A phenylalanine presents its aromatic ring from a helix of the target, a rubrerythrin diiron-binding domain-containing protein from Candidatus Thorarchaeota. Facing it is a 93-residue minibinder with two helices joined by a long loop.

Target sequence: MSEATSHQHLLKLALTTAANQYDFYLKAADAATTPQVKALLMVLADTEGELVERIRLMMSTGILDAIEEVAKDTFSYDEPDPTPFGMDRTPFARSNPDTDPRLYVCNKALEKEFSGFTFYRSISSRAKSEVIRRLFEYFVSIKSQQIKRIRRVCSTF

Starting binder: NELEEEIERLEKKLEKFEKRRDELFDILMNLIENGEPPGDEFPHDHDDDGGSSGPYDDDSGDDRFQKILEVYPKYQEAQDKIQRTERQIDELR

Predicted complex (target, then binder):
């Protein structure tokens, strides 16, 4: 299999993933009734939309050159905290996280972003191409930032 | 006790989901890098196969990509089950 074909398949998969997450967050934001949750979901959607456009640009301008441009940056990220919100409350005051609309949305977003983080990191650790490893480290850093945003907003609930 | 028995049950489920997740990831990477899944090990849990989900352009070079699109959601589901099971175990401890 040619390396260019493998790059195209990985970019198409990342594009599909980002587009699906964009659609999910946008629809969830449209349905959200809490202003803070709606704002969080719109920020997550905007980030996925920008990622979709960046991946499309990489595919249209030539994978190697576009990937090299992104991969020039050094990306660092904190290990994300996947702990669900709402689990440390007292038994009497404890709400079921699944029944509180804010906590439900927070935990769903957290699950989605952590799954994406794990997937992209697995690709980065297994990929044979250095350029692909650096590209998926970039995607990993984005997911780490998204998880931080979720935790910053959702920890206040 | 009953709590320890439940944790053991969940730990066995977790191992099963982890094995399935790893198998699906290997299939994905083989499809991406080598073009063929190993033999007849393409896993299918339920009939959540491509029974007709949105239209994609027919691209003959994309038969492999269509298989990638079929496997990727199954990988995601296995990963979600792992996360849920880990959470359930943590809640019991």
């Amino acid at each position: 299999m040619s390396e260019a074909t493998s790059h195209q398949h990985l970019l198409k998969l990342a594009l599909t993933t980002a587009a699906n997450q964009y659609d999910f967050y946008l629809k969830a934001a449209d349905a959200a009734t809490t202003p803070q949750v709606k704002a969080l979901l719109m920020v997550l959607a905007d980030t996925e939309g920008e990622l979709v456009e960046r991946i499309r640009l990489m595919m249209s301008t030539g994978i190697l050159d576009a990937i090299e441009e992104v991969a020039k940056d050094t990306f660092s990220y904190d290990e994300p905290d996947p702990t669900p919100f709402g689990m440390d409350r007292t038994p009497f005051a404890r709400s079921n996280p699944d029944t509180d609309p804010r906590l439900y949305v927070c935990n769903k977003a957290l699950e989605k972003e952590f799954s994406g983080f794990t997937f992209y990191r697995s690709i980065s650790s297994r990929a044979k191409s250095e350029v692909i490893r650096r590209l998926f480290e970039y995607f990993v850093s984005i997911k780490s930032q998204q998880i931080k945003r979720i935790r910053r907003v959702c920890s206040t609930f | 006790n009953e709590l320890e028995e439940e944790i053991e049950r969940l730990e066995k489920k977790l191992e099963k989901f982890e094995k399935r997740r790893d198998e699906l990831f290997d299939i994905l990477m083989n499809l991406i890098e080598n073009g063929e899944p190993p033999g007849d090990e393409f896993p299918h849990d339920h009939d959540d196969d491509g029974g007709s989900s949105g239209p994609y352009d027919d691209d003959s070079g994309d038969d492999r990509f269509q298989k990638i699109l079929e496997v990727y959601p199954k990988y995601q589901e296995a990963q979600d089950k792992i996360q849920r099971t880990e959470r359930q175990i943590d809640e019991l401890r």

All structures and effects on binding here are computed from a model of the interface, and none is measured. Each design mutates the reference, meaning the best binder so far, and is compared with it.

## Design 1: Y75F

Problem: What does Y75F, in the binder's second helix, do?

Solution: Predicted affinity is lower. Y75 rests against the target's phenylalanine, F119, and the mutant cannot be placed reliably. Only a hydroxyl is removed, so that group may matter, although it has no evident hydrogen-bond partner on the target. The reference stands.

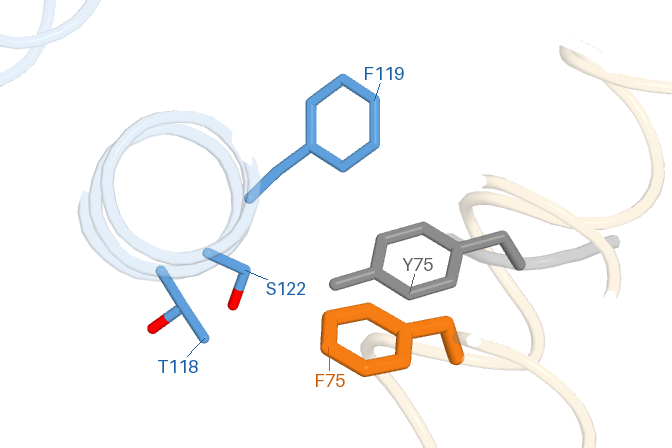
Y75F beside target T118, F119 and S122, with the old side chain gray, the new one orange and target residues blue. Throughout, dashed lines are the polar contacts of just the one model drawn; the description keeps to bonds found in a majority of the models.

## Design 2: D26M/Q83R

Problem: How does D26M/Q83R, one mutation in each helix, fare?

Solution: The pair is predicted to weaken binding and is dropped. D26 forms a salt bridge with target R126, which uncharged methionine cannot do. Q83 only grazes target E111, F114 and S115. The mutant has no dependable pose, and either change could be responsible.

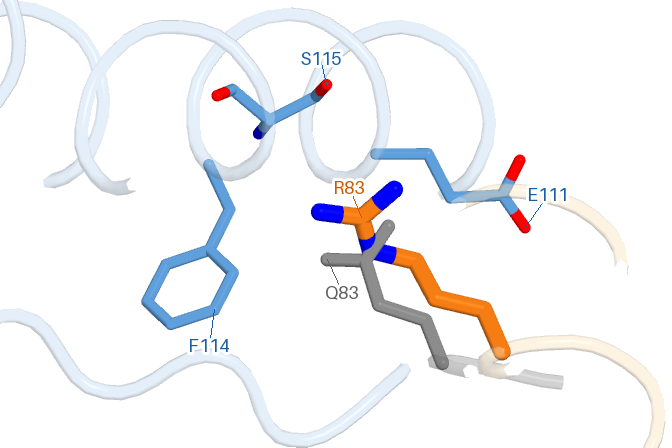
Q83R with target E111, F114 and S115.

## Design 3: F65T

Problem: What follows from F65T in the second helix?

Solution: Predicted affinity is about the same, so the reference stays. The small threonine meets target H9 and K12 as the ring does. The pose shifts: binder M29 and E33 reach target I123 and A127, respectively, while binder I32 loses its backbone hydrogen bond to target S6. An aromatic ring seems dispensable here.

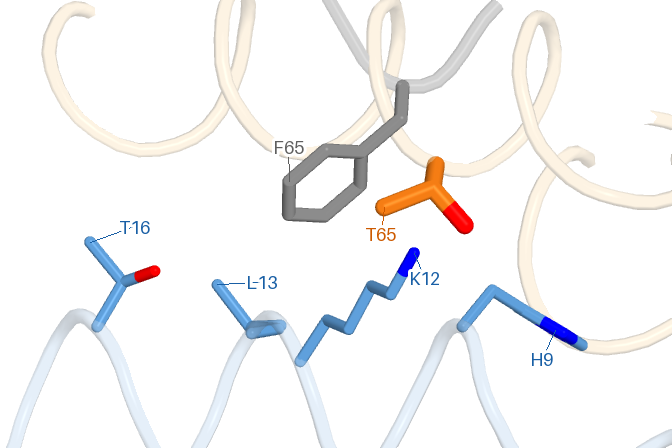
F65T with target H9, K12, L13 and T16.

## Design 4: F25Y

Problem: What is the effect of F25Y in the first helix?

Solution: It is predicted to weaken binding and is not kept. F25 nestles among target F119, S122, I123 and R126, whereas the tyrosine variant finds no trustworthy placement. The added hydroxyl may crowd this spot or be costly to bury.

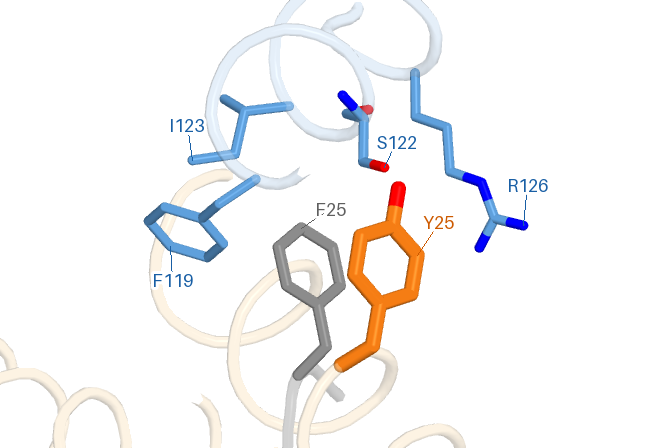
F25Y with target F119, S122, I123 and R126.

## Design 5: Q83I

Problem: How does Q83I compare with the reference?

Solution: Predicted affinity is essentially unchanged, and the reference remains. Glutamine skims target E111, F114 and S115, and isoleucine skims only E111 and F114. With such light contact, trading a polar side chain for a hydrophobic one apparently matters little at this stage.

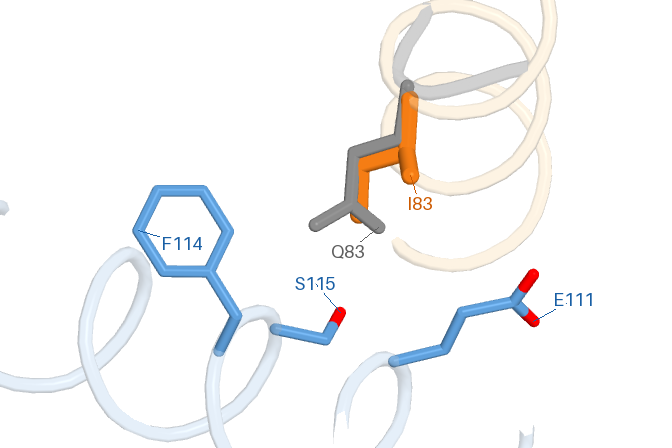
Q83I with target E111, F114 and S115.

## Design 6: D90A

Problem: What does D90A, near the end of the second helix, do?

Solution: Predicted affinity is much higher, and this becomes the reference. D90 has no consistent target contact, while alanine brushes target M87. Binder M29 also gains contact with target L10. These small changes hardly explain so large an effect. Plausibly, alanine removes a charge near a nonpolar patch and stabilizes the helix.

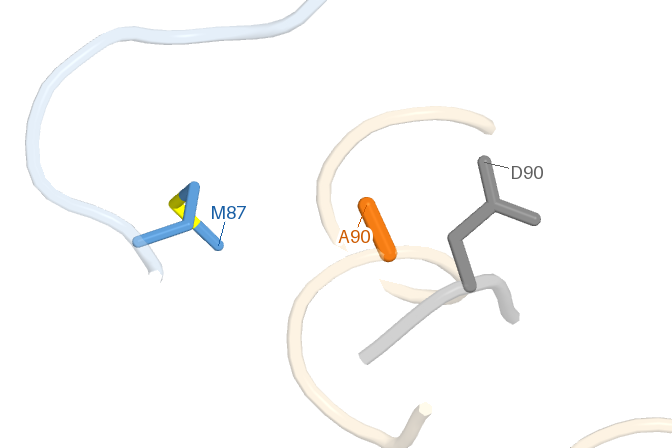
D90A with target M87.

## Design 7: I32V/Q79M

Problem: With A90 in place, how does I32V/Q79M fare?

Solution: It is predicted to strengthen binding, and both mutations carry forward. V32 keeps the isoleucine's contacts with target S6, H9 and L10, though not the backbone hydrogen bond to S6. M79 lies against target S115 and T118, which glutamine only grazes. Binder M29 gains target I123, and binder F25 loses target R126. Methionine's flexible, nonpolar chain may fit this surface better, but neither mutation is tested alone.

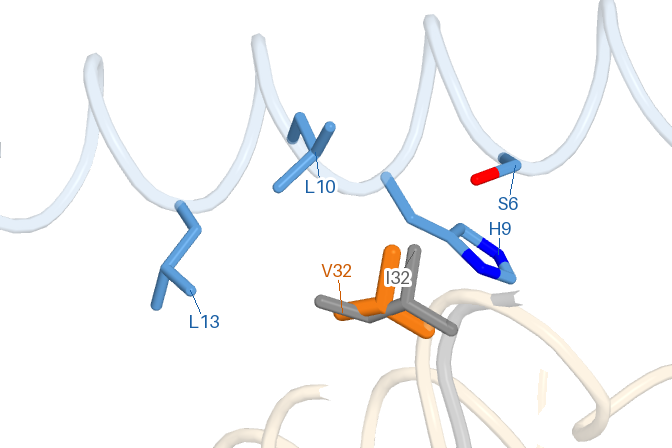
I32V with target S6, H9, L10 and L13.

## Design 8: L28I/M29F/Y72W

Problem: What happens with L28I/M29F/Y72W?

Solution: Predicted affinity is much lower, and all three are discarded. L28 contacts target L13 and F119, but I28 merely brushes L13. M29 spans target L10, I123 and R126, but F29 retains only R126. W72 stays against target L13 and F119 without the tyrosine's hydrogen bond to T17. Binder E33 also loses its salt bridge to target R126. Poorer hydrophobic packing is a likely cause, though the blame cannot be divided.

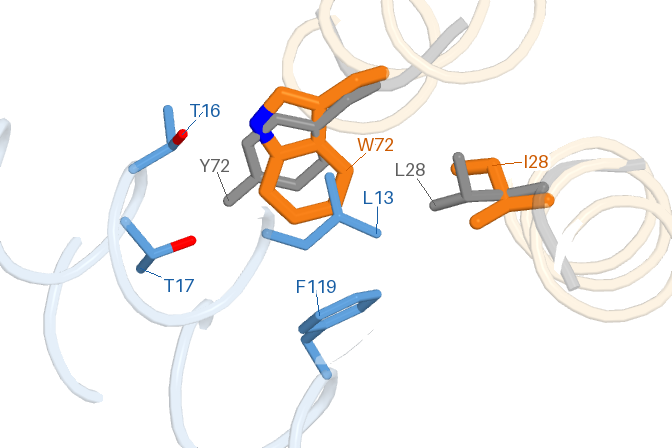
Y72W and L28I with target L13, T16, T17 and F119.

## Design 9: F25I/Q83V

Problem: What does F25I/Q83V do?

Solution: It is predicted to weaken binding sharply, so the reference holds. I25 keeps target F119 and S122 and exchanges I123 for R126. In this reference, Q83 hydrogen-bonds to the backbone of target E111; valine touches E111 but its side chain cannot make that bond. Binder M29 gains target A127, and binder E33 swaps its salt bridge with target R126 for contact and a hydrogen bond with the K128 backbone. Either mutation could account for the decline.

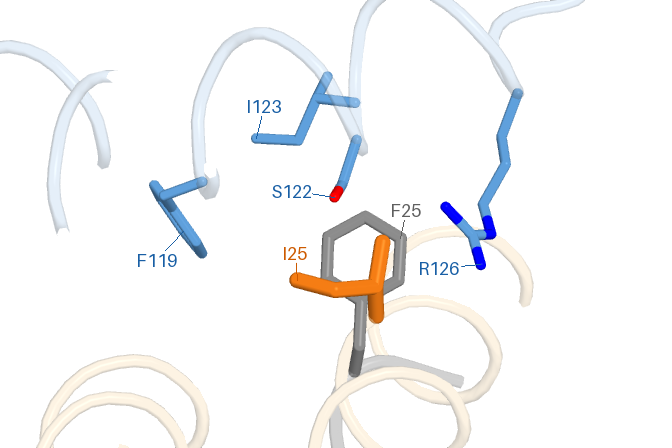
F25I with target F119, S122, I123 and R126.

## Design 10: Y72F

Problem: What is the effect of Y72F?

Solution: Predicted affinity holds about level, and Y72 stays. Phenylalanine gives up the hydrogen bond to target T17, keeps L13 and F119, and adds T16. Binder M29 and E91 lose touch with target I123 and M87, respectively. The ring seems to matter more than the hydroxyl here.

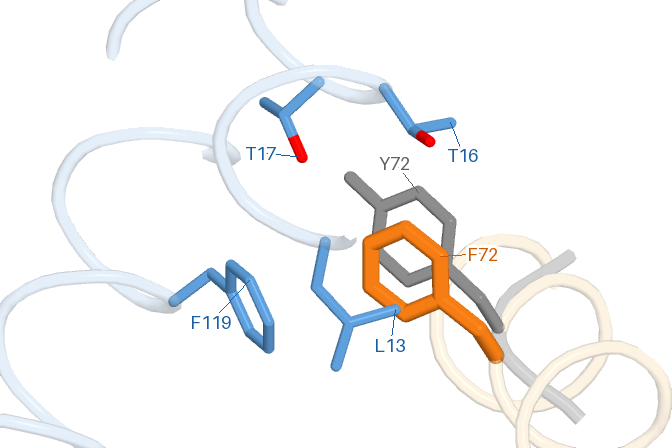
Y72F with target L13, T16, T17 and F119.

## Design 11: Y75F/Q83V

Problem: How does Y75F/Q83V fare?

Solution: Predicted affinity is far lower, and the pair is set aside. The reference has Y75 against target F119 and Q83 bonded to the backbone of target E111, while the mutant has no reliable pose. Both changes remove hydrogen-bonding groups. Y75F is already unfavorable alone in design 1, so valine's share is uncertain.

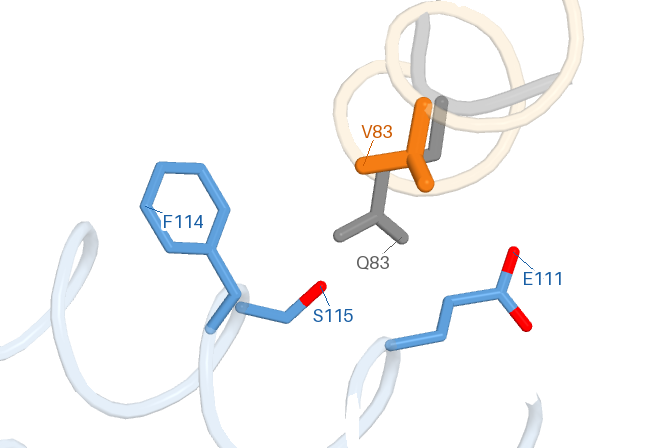
Q83V with target E111, F114 and S115.

## Design 12: F25W/D62L/E91L

Problem: What comes of F25W/D62L/E91L, spanning both helices and the loop?

Solution: The trio is predicted to weaken binding greatly and is rejected. In the reference, F25 meets target F119, S122 and I123, D62 hydrogen-bonds to target H9, and E91 touches target M87. The mutant cannot be positioned with confidence. Tryptophan may be too bulky, and leucine cannot replace the aspartate's hydrogen bond, but the causes are not separated.

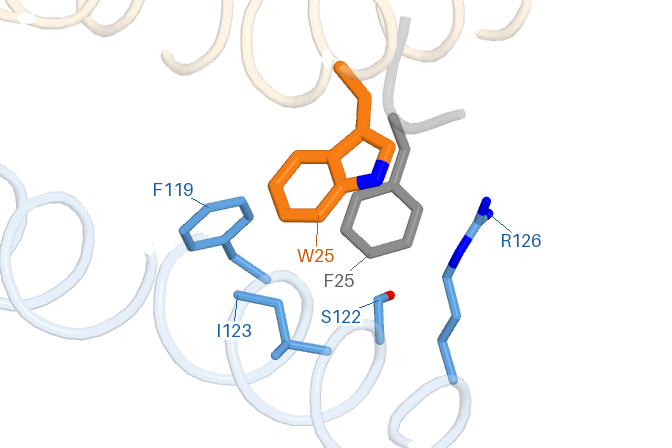
F25W laid onto the earlier design's pose, with target F119, S122, I123 and R126.

## Design 13: F25I/F65M/R87Y

Problem: What does F25I/F65M/R87Y do?

Solution: Predicted affinity is higher, making this the new reference. I25 again trades target I123 for R126, keeping F119 and S122. M65 preserves the phenylalanine's contacts with target H9 and K12. Y87 abandons the arginine's salt bridge to target E111 and settles against P84 and M87, a nonpolar patch that should suit a ring. Binder M29 and E33 rearrange as in design 9.

No single mutation earns the credit. However, I25 is evidently tolerated here, which casts suspicion on Q83V in design 9.

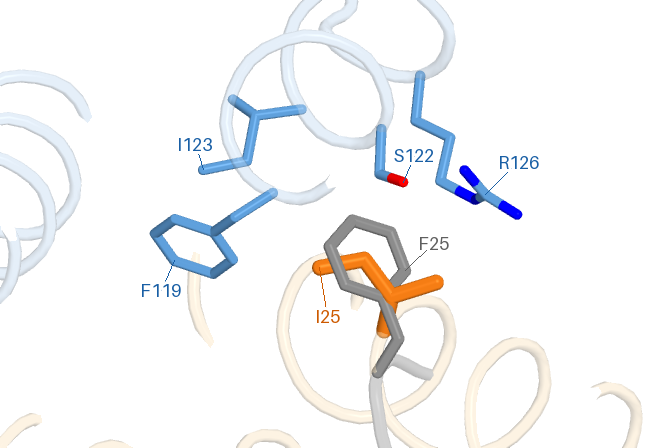
F25I with target F119, S122, I123 and R126.

## Design 14: M29F/G50S

Problem: How does M29F/G50S compare?

Solution: Predicted affinity is much lower, and neither mutation is retained. M29 reaches target L10, I123, R126 and A127, while G50 in the binder's loop has no lasting target contact. The mutant yields no credible pose. A rigid ring may fit worse than methionine, consistent with design 8, but serine could also disturb the loop.

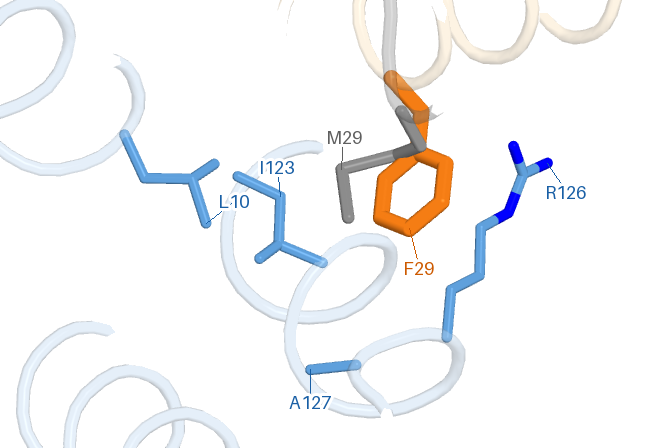
M29F with target L10, I123, R126 and A127.

## Design 15: Y72F/Y75F

Problem: What happens with Y72F/Y75F?

Solution: The pair is predicted to weaken binding, so both tyrosines stay. F72 keeps target L13 and F119 but loses T16 and the hydrogen bond to T17. F75 still meets target F119, while binder I25 no longer does. Binder D22 gains a salt bridge to target R126. The earlier single mutations point toward Y75F as the likelier cause.

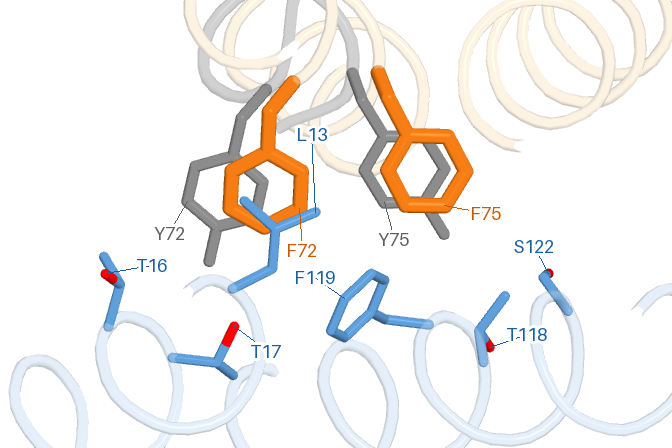
Y72F and Y75F with target L13, T16, T17, T118, F119 and S122.

## What the predictions favor

The best binder overall is design 13, carrying F25I/I32V/F65M/Q79M/R87Y/D90A relative to the start. Its predicted affinity is far higher than the starting binder's, and its interface is modelled with confidence.

Final binder: NELEEEIERLEKKLEKFEKRRDELIDILMNLVENGEPPGDEFPHDHDDDGGSSGPYDDDSGDDRMQKILEVYPKYQEAMDKIQRTEYQIAELR

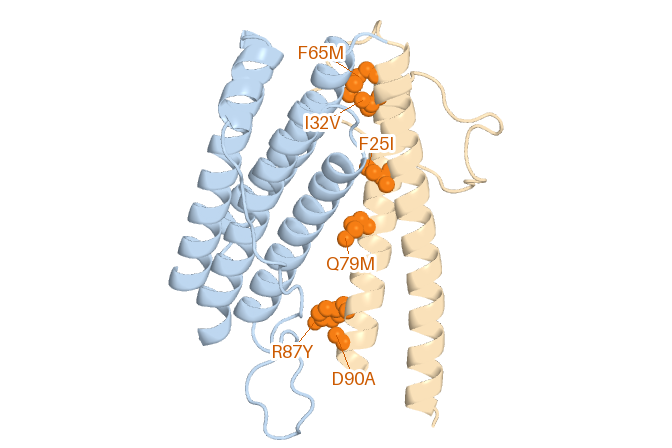
The final complex, with the target pale blue, the binder pale orange and side chains that differ from the start as orange spheres.

The predictions favor hydrophobic coverage of target L10, L13, F119 and I123, supplied by binder I25, L28, M29, V32, I68, Y72 and Y75. Position 25 accommodates phenylalanine or isoleucine, 72 tyrosine or phenylalanine, and 75 prefers tyrosine. Position 65 is permissive. Farther along, the best design sets M79 against target F114, S115 and T118, and Y87 and A90 against target P84 and M87. Alanine in place of aspartate at 90 is the clearest single predicted gain.

Polar links surround this core: binder D26 to target R126, D58 to K12, D62 to H9, E33 and N34 to K128, Y56 to R56, and Q83 to the E111 backbone. The predictions favor keeping them, though their individual worth is unresolved. They argue against tyrosine at 25, phenylalanine at 75 and aspartate at 90. On evidence from combined mutations only, they also caution against tryptophan at 25, phenylalanine at 29 and valine at 83.